The target was the UPF0235 protein GEU88_19510 from Actinomycetota.

Target sequence: MAEPDATIEVLVRPRAARDEVAGEHAGAIVIRVTAPPADGRANAAVRKLIAKRAGVAAGRVEIVRGQAARQKLVRVRGIEPGRLRSALLGYGTRQRPIRR

Starting nanobody, numbered sequentially rather than by an antibody scheme: EVQLVESGGGLVQPGGSLRLSCAASGFTIGDYSISWVRQAPGKGLEWIGRISFFGLLHYNPSLKSLVTISRDNSKNTLYLQMNSLRAEDTATYYCARDGVDNDDAYSIWGQGTTVTVSS

The predicted pose of the binder on its target:
């Protein structure tokens, strides 16, 4: 049996006051972390937050690209893509206004 | 001399189609996330879609059925295909290179190309 999985783009905002999911920018999930973006602690925080919101074990969350960058590609096994997005952003998610 | 230059705008009838181009110079377009954004007269900026530097396409859900973004790396150019155009699609269309570390600023903007949908 094939298990569902989902891939999302994450934009990390480092050196924040706390670790949190902070909405969406142009299709990417914005995640604030206290650690620098290249730090292993930042990657652990991203994985933990996503796993908690998605209701999956942390081992199902993998950063597949961008381990040392603010832009990260994250795979989550055991959840459909639409369900993952709703779990991270909530129902009725809307595009944030673009600023110049 | 980093630049983005949009082209392909013009007057089109309702129901028509149009392909806009965004030519980059001074940088390699495939190394950055680039968005299409539009501004209708008297309105705020509206995000249309983005091609990420991972090569993933993201669209504004309200426009997804009307637009397609593609990229030709050999020409260093991004495209926006628009179909079934309506009067409310009248706007100036911009391409913009995303800032890496915040959602408040795009680092580079084009001058825009104007699309007018009118019978």
């Amino acid at each position: 049996m094939a298990e569902p999985d989902a891939t999302i783009e994450v934009l990390v905002r480092p050196r924040a006051a706390r670790d949190e999911v902070a909405g969406e920018h142009a299709g990417a999930i914005v995640i604030r972390v206290t650690a620098p973006p290249a730090d292993g602690r930042a990657n652990a925080a991203v994985r933990k937050l996503i796993a908690k919101r998605a209701g999956v074990a942390a081992g199902r969350v993998e950063i597949v690209r961008g381990q040392a960058a603010r832009q990260k590609l994250v795979r989550v096994r055991g959840i459909e893509p639409g369900r993952l997005r709703s779990a991270l952003l909530g129902y009725g998610t809307r595009q944030r206004p673009i600023r110049r | 001399e980093v630049q983005l230059v949009e082209s392909g705008g013009g007057l089109v009838q309702p129901g028509g189609s149009l392909r806009l181009s965004c030519a980059a110079s001074g940088f390699t377009i495939g190394d950055y996330s680039i968005s299409w954004v539009r501004q209708a007269p008297g309105k705020g900026l509206e995000w249309i879609g983005r091609i990420s530097f991972f090569g993933l396409l993201h669209y504004n859900p309200s426009l997804k059925s009307l637009v397609t973004i593609s990229r030709d790396n050999s020409k260093n150019t991004l495209y926006l295909q628009m179909n079934s155009l309506r009067a409310e699609d009248t706007a100036t269309y911009y391409c913009a290179r995303d800032g890496v570390d915040n959602d408040d600023a795009y680092s580079i903007w084009g001058q825009g190309t104007t699309v007018t949908v009118s019978s």

All structures and outcomes here were computed, and none was measured by experiment.

## Variant 1: D103S

D103, in the binder's CDR3, formed a salt bridge with target R13 and lay against target H25. The D103S variant was predicted to bind about as well as its parent, the best design so far, which therefore stayed in place.

The serine made no lasting contact, while neighboring binder D104 gained a salt bridge to target R96. One charge pair may have made up for the other.

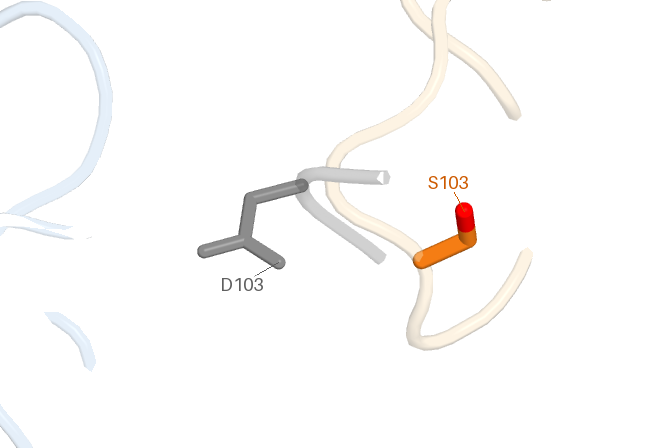
D103S with the old binder laid onto the new pose, the old side chain in gray and the new in orange; target residues, blue in the close-ups, are too distant to be drawn here. Throughout, dashed lines are the polar contacts of just the one model drawn; the discussion ignores those that don't recur across predictions.

## Variant 2: D101E

D101E lengthened an acidic CDR3 side chain that only grazed target R13 and R70. Predicted affinity turned out essentially unchanged, and D101 was kept.

The glutamate made only marginal contact with R70. With the same charge and little engagement either way, the extra reach apparently offered nothing.

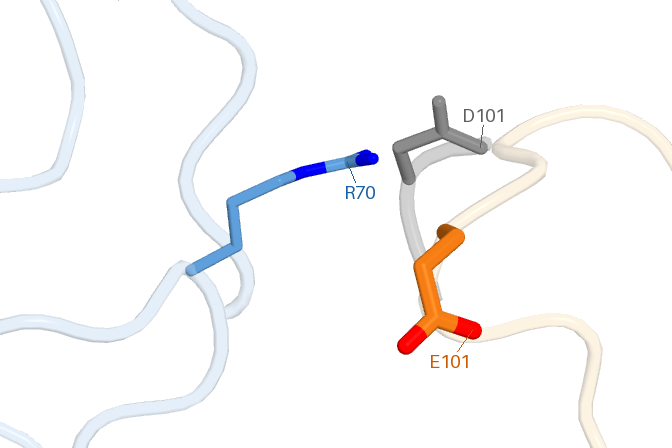
D101E, shown with target R70.

## Variant 3: F54W

F54 in CDR2 nestled among target E9, R65, Q71, K72 and L73, all on strands. Introducing F54W lowered the binder's predicted affinity, and the parent was retained.

The variant could not be placed reliably on the target, so its contacts were unknown. A phenyl ring can rest on leucine and on the hydrocarbon stems of long polar side chains, and the larger indole may have fitted that surface less well.

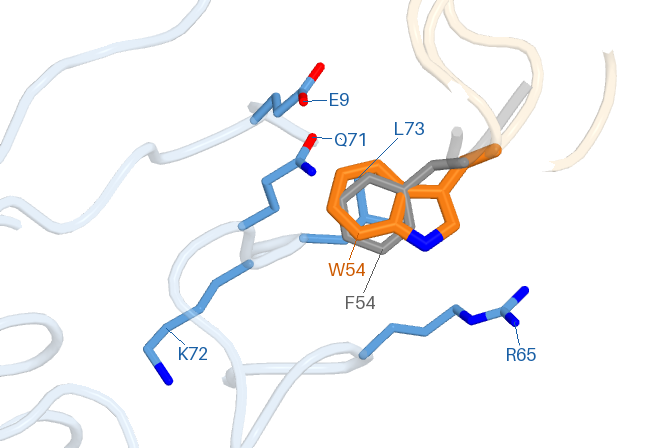
F54W, shown with target E9, R65, Q71, K72 and L73.

## Variant 4: V100L

V100 in CDR3 brushed target L11, R70 and Q71. Against the parent, V100L was predicted to make a better binder, and it was carried forward.

The leucine itself still only skimmed R70 and Q71. The gains appeared elsewhere: binder V37 met target I98, binder D98 hydrogen-bonded to target H25, and binder D104 formed a salt bridge with target R96. Leucine may have shifted how the loop sat, since its own contacts did not explain the result.

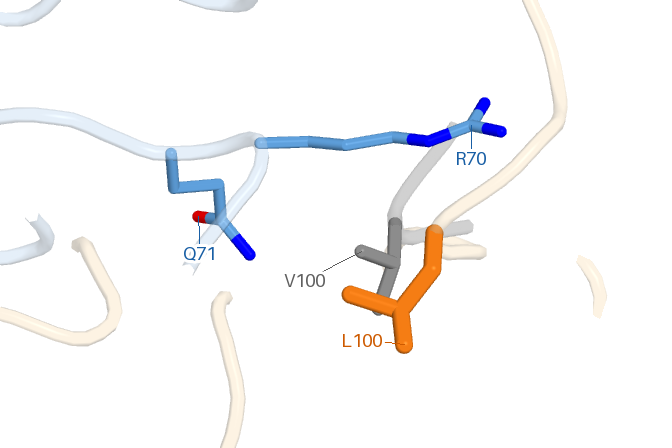
V100L, shown with target R70 and Q71.

## Variant 5: A105W

A105W put a large aromatic group at a CDR3 position where alanine had made glancing contact with target R99 and R100. Modelled binding afterward was about the same, so the substitution was not kept.

The tryptophan lay against target H25, V30 and R96, and binder L56 reached target E9. However, binder D104 lost its salt bridge to R96, and a backbone hydrogen bond between binder Y106 and target R99 disappeared. The added packing plausibly just offset the lost polar interactions.

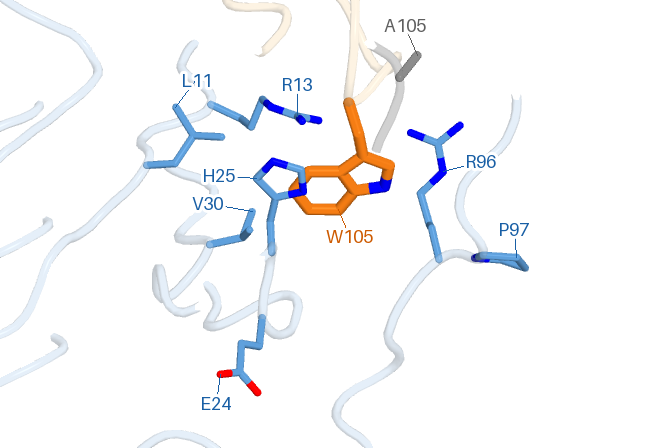
A105W, shown with target residues including H25, V30 and R96.

## Variant 6: D104E/A105F/S107M

These substitutions all fell in CDR3. In the parent, D104 hydrogen-bonded to target H25 and paired with target R96, A105 lay at the edge of target R99 and R100, and S107 had no persistent partner. The prediction for D104E/A105F/S107M was weakened binding, and the parent stood.

No dependable model of the complex emerged. Tryptophan had been tolerated at position 105, so bulk there was not an obvious explanation by itself, and the loss could not be assigned to any one substitution.

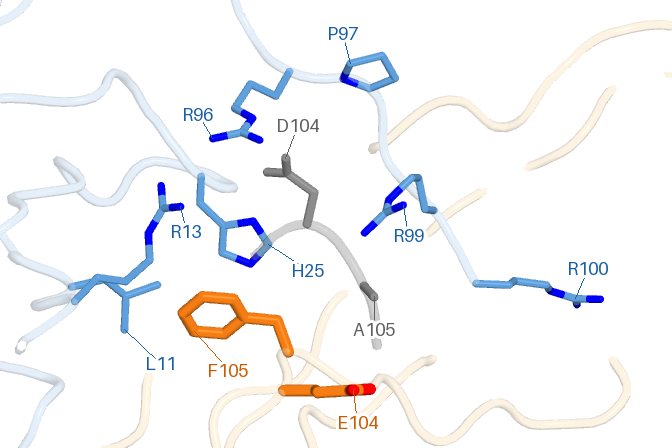
A105F and D104E, with the variant laid onto the earlier design's pose, alongside target residues including H25, R96, R99 and R100.

## Variant 7: D98Y/D104E/Y106Q

In the parent's CDR3, D98 and D104 both hydrogen-bonded to target H25, and D104 also paired with target R96. Binder Y106 rested against target H25 and I98 and made a backbone hydrogen bond with target R99. The D98Y/D104E/Y106Q variant was expected to bind far more weakly than the parent and was set aside.

Its binding geometry was too uncertain to interpret. Replacing a small hydrogen-bonding residue with a bulky ring while removing another ring could have disrupted the fit around H25. D104E was shared with the previous variant, but was never tested alone.

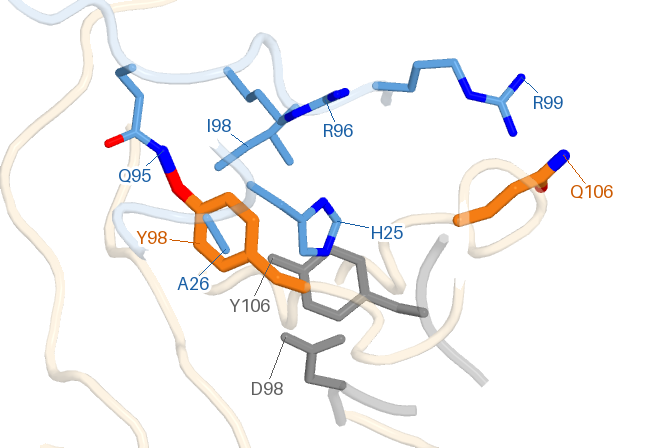
Y106Q and D98Y, shown with target residues including H25, I98 and R99.

## Variant 8: A105D

A105D placed a negative charge where the CDR3 alanine had lightly touched target R99 and R100. Computed affinity turned out higher, and this variant, carrying V100L as well, became the parent.

The aspartate sat against target H25 and took over the salt bridge to target R96 from binder D104. Binder S33 in CDR1 gained a hydrogen bond to target Q71, although binder W47 lost contact with target I98 and binder Y106 lost its backbone bond to R99. An acid probably suited these arginine-rich surroundings better than alanine did, at least in this version of the loop.

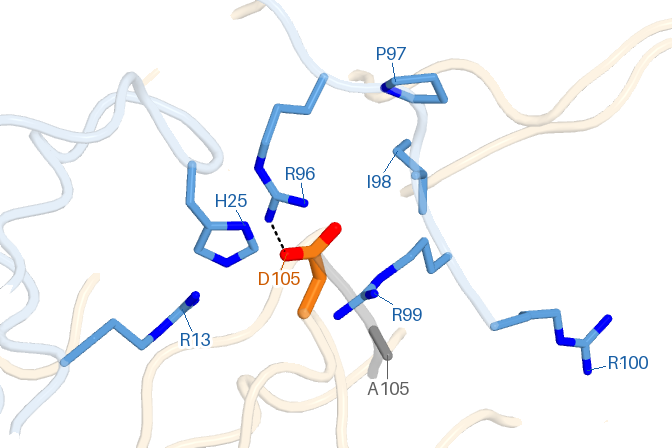
A105D, shown with target residues including H25, R96, R99 and R100.

## Variant 9: R50M/F53H/H58L

In CDR2, R50 formed a salt bridge with target E9 and a hydrogen bond to the backbone of target A26. Binder F53 leaned on target Q71, while binder H58 hydrogen-bonded to E9 and touched target G27. Introducing R50M/F53H/H58L sharply lowered predicted affinity, and none of the substitutions was kept.

The model gave no trustworthy arrangement of the two proteins. Methionine and leucine cannot replace the polar bonds to E9, so leaving that carboxylate short of partners was a plausible cause, though the individual effects were not separated.

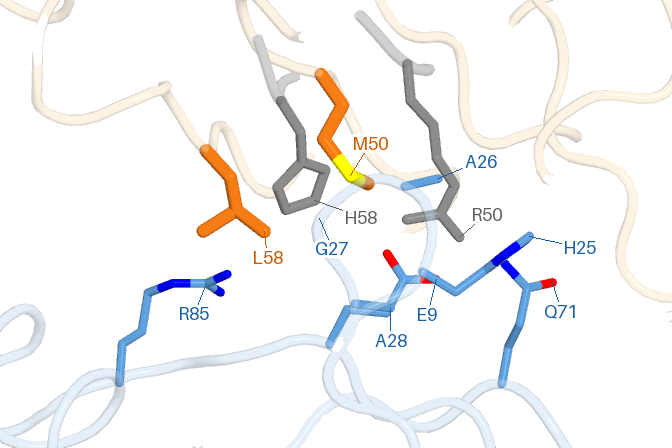
R50M and H58L, shown with target residues including E9, A26 and G27.

## Variant 10: D98Q

D98Q replaced the CDR3 aspartate that hydrogen-bonded to target H25 with a longer, neutral amide. Against the parent, it was predicted to make a poorer binder, so D98 stayed.

The glutamine only grazed target L11, H25 and Q71. Other contacts were reshuffled: binder D104 gained a salt bridge to target R13, for example, while binder D101 lost one to target R70 and binder S33 lost its bond to Q71. The short carboxylate seemed better suited to holding H25, and perhaps to positioning the loop.

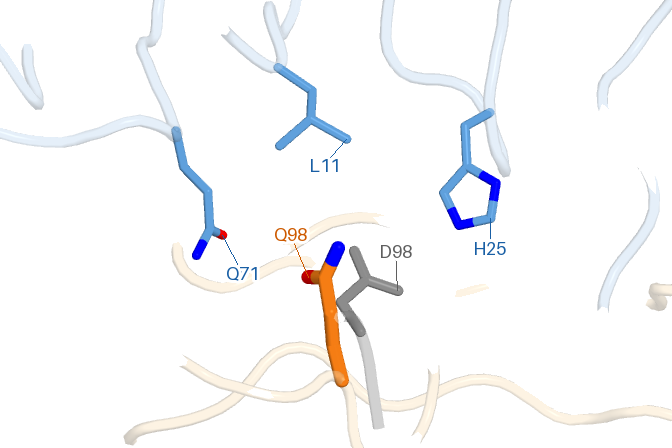
D98Q, shown with target L11, H25 and Q71.

## Variant 11: F54G

F54G removed the CDR2 ring that lay among target E9, R65, Q71, K72 and L73. Predicted binding afterward was far weaker, and the parent was unchanged.

No bound position could be assigned with confidence. Glycine presumably left this patch uncovered, and it may also have made the loop more flexible.

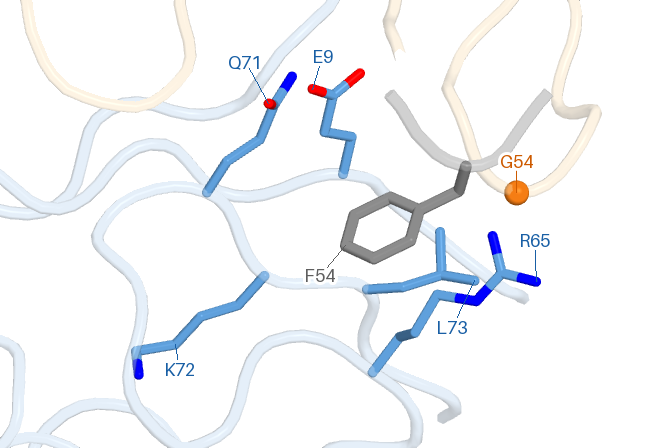
F54G, shown with target E9, R65, Q71, K72 and L73.

## Variant 12: F54Q

F54Q offered the same target patch a flexible, polar side chain in place of the ring. The prediction was greatly weakened binding, and F54 was retained.

Again, the contacts could not be resolved. Taken together, the substitutions here suggested a need for a hydrophobic ring of about phenylalanine's size: tryptophan was costly, and glycine and glutamine were much more so.

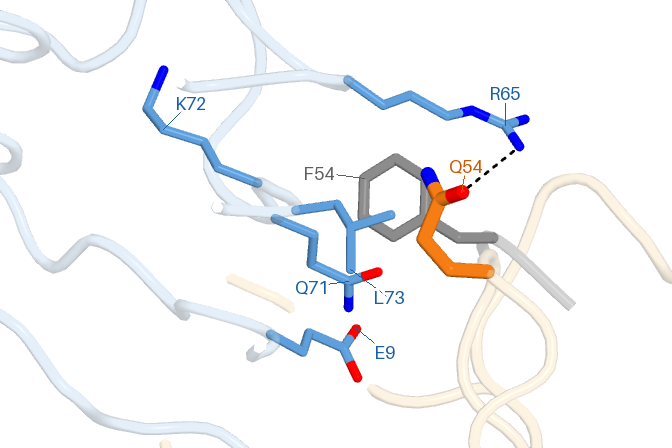
F54Q, shown with target E9, R65, Q71, K72 and L73.

## Variant 13: R50K

R50K preserved the positive charge of the CDR2 residue that linked target E9 and the backbone of target A26. The variant was expected to bind more weakly than the parent and was not carried forward.

Lysine kept the contacts with A26 but lost the salt bridge to E9. Binder F54 and D105 gained hydrogen bonds involving backbone atoms, while binder D98 lost its bond to target H25. Charge alone was apparently insufficient, probably because arginine's broad guanidinium group could engage E9 and A26 at once.

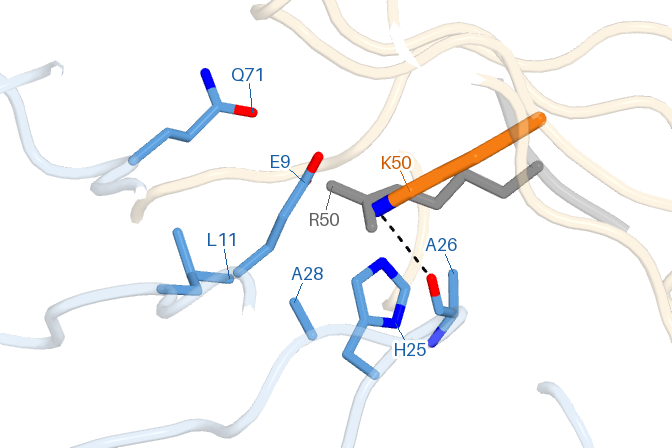
R50K, shown with target residues including E9, H25 and A26.

## Variant 14: F53L

F53L exchanged the CDR2 ring resting on target Q71 for a smaller, branched hydrophobic side chain. Modelled affinity turned out higher, and F53L joined V100L and A105D in the parent.

Leucine rested on Q71 too, so the contacts did not explain the gain. It may simply have fitted the space more comfortably.

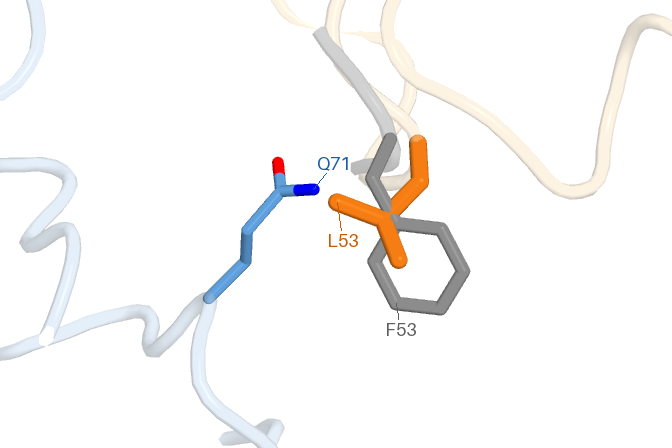
F53L, shown with target Q71.

## Variant 15: N102S/D105L/Y106F

In CDR3, N102 only brushed target R13, and Y106 lay against target I98. Binder D105 touched target H25, paired with target R96 and hydrogen-bonded to the backbone of target R99. Introducing N102S/D105L/Y106F raised predicted affinity, and all three substitutions were carried forward.

The serine tucked against target L11 and R70, hydrogen-bonding to R70 and to the backbone of target V12. The leucine gave up the aspartate's polar bonds and covered L11 and H25, while the phenylalanine met both H25 and I98. Binder D98 also settled against H25, and the backbone of binder G99 bonded to target Q71. A closer fit around L11 and H25 seemed to outweigh the lost salt bridge, though this comparison could not divide the credit.

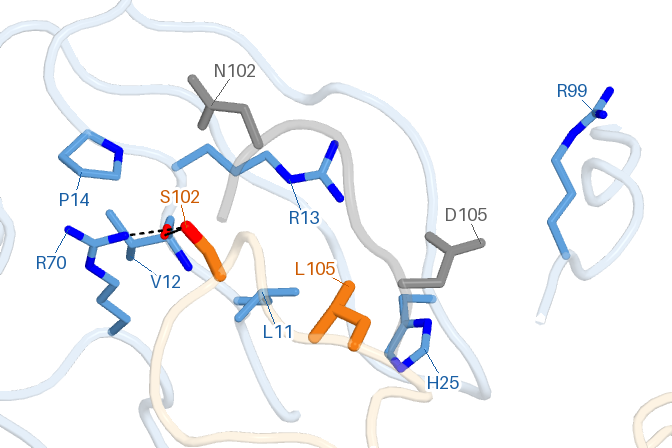
D105L and N102S, shown with target residues including L11, V12, H25 and R70.

## Variant 16: L105D

L105D restored aspartate where the CDR3 leucine covered target L11 and H25, leaving binder S102 and F106 in place. Against the parent, it was predicted to make a poorer binder, so L105 stayed.

This time the aspartate found no stable partner. Binder D98 also lost its hold on H25, and binder G99 its bond to target Q71. This isolated a contribution from leucine, probably through hydrophobic packing that steadied the loop. Aspartate had improved on alanine earlier, but its pairing with target R96 apparently depended on the surrounding sequence.

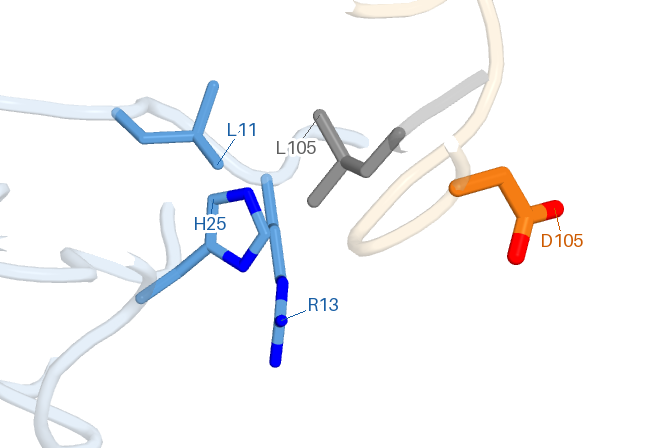
L105D, shown with target L11, R13 and H25.

## The overall best design

Variant 15 ranked highest and was predicted to bind far better than the starting nanobody, with a confidently modelled interface. Relative to the start, it carried F53L/V100L/N102S/A105L/Y106F.

Final sequence: EVQLVESGGGLVQPGGSLRLSCAASGFTIGDYSISWVRQAPGKGLEWIGRISLFGLLHYNPSLKSLVTISRDNSKNTLYLQMNSLRAEDTATYYCARDGLDSDDLFSIWGQGTTVTVSS

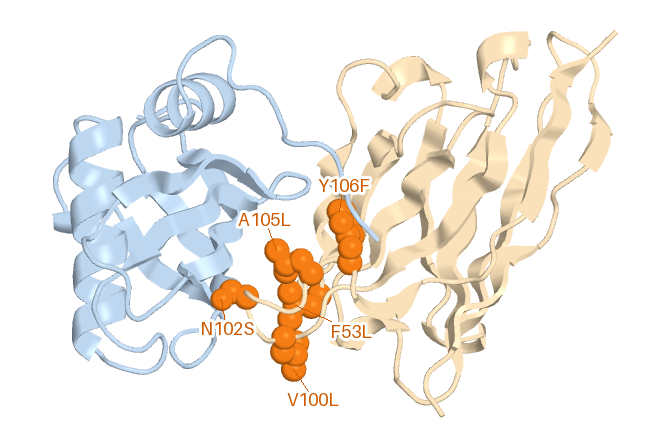
The final complex, with the target in pale blue, the binder in pale orange and the side chains that differ from the start as orange spheres.

## What this target wants from a binder

In CDR2, the predictions favored arginine at position 50 to bridge target E9 and A26, with binder S52 and H58 also contacting E9. They favored phenylalanine at 54 on the target's strand surface around R65 and L73, and leucine over phenylalanine at 53 against target Q71.

In CDR3, they favored aspartate at 98 to hydrogen-bond with target H25, leucine over valine at 100, and leucine at 105 to cover target L11 and H25. A small hydrogen-bonding serine at 102 and an aromatic phenylalanine at 106 belonged to the best combination, though neither was tested alone. Binder D101 paired with target R70. Framework residues V37, L45 and W109, which were never varied, provided a hydrophobic surface for target I98.

The predictions argued against enlarging or removing the ring at binder position 54, taking away the polar partners of target E9, using lysine for arginine at binder position 50, or placing glutamine at 98. Salt bridges from binder positions 103 to 105 appeared more negotiable, and the best design did without them, fitting closely around target L11 and H25 instead.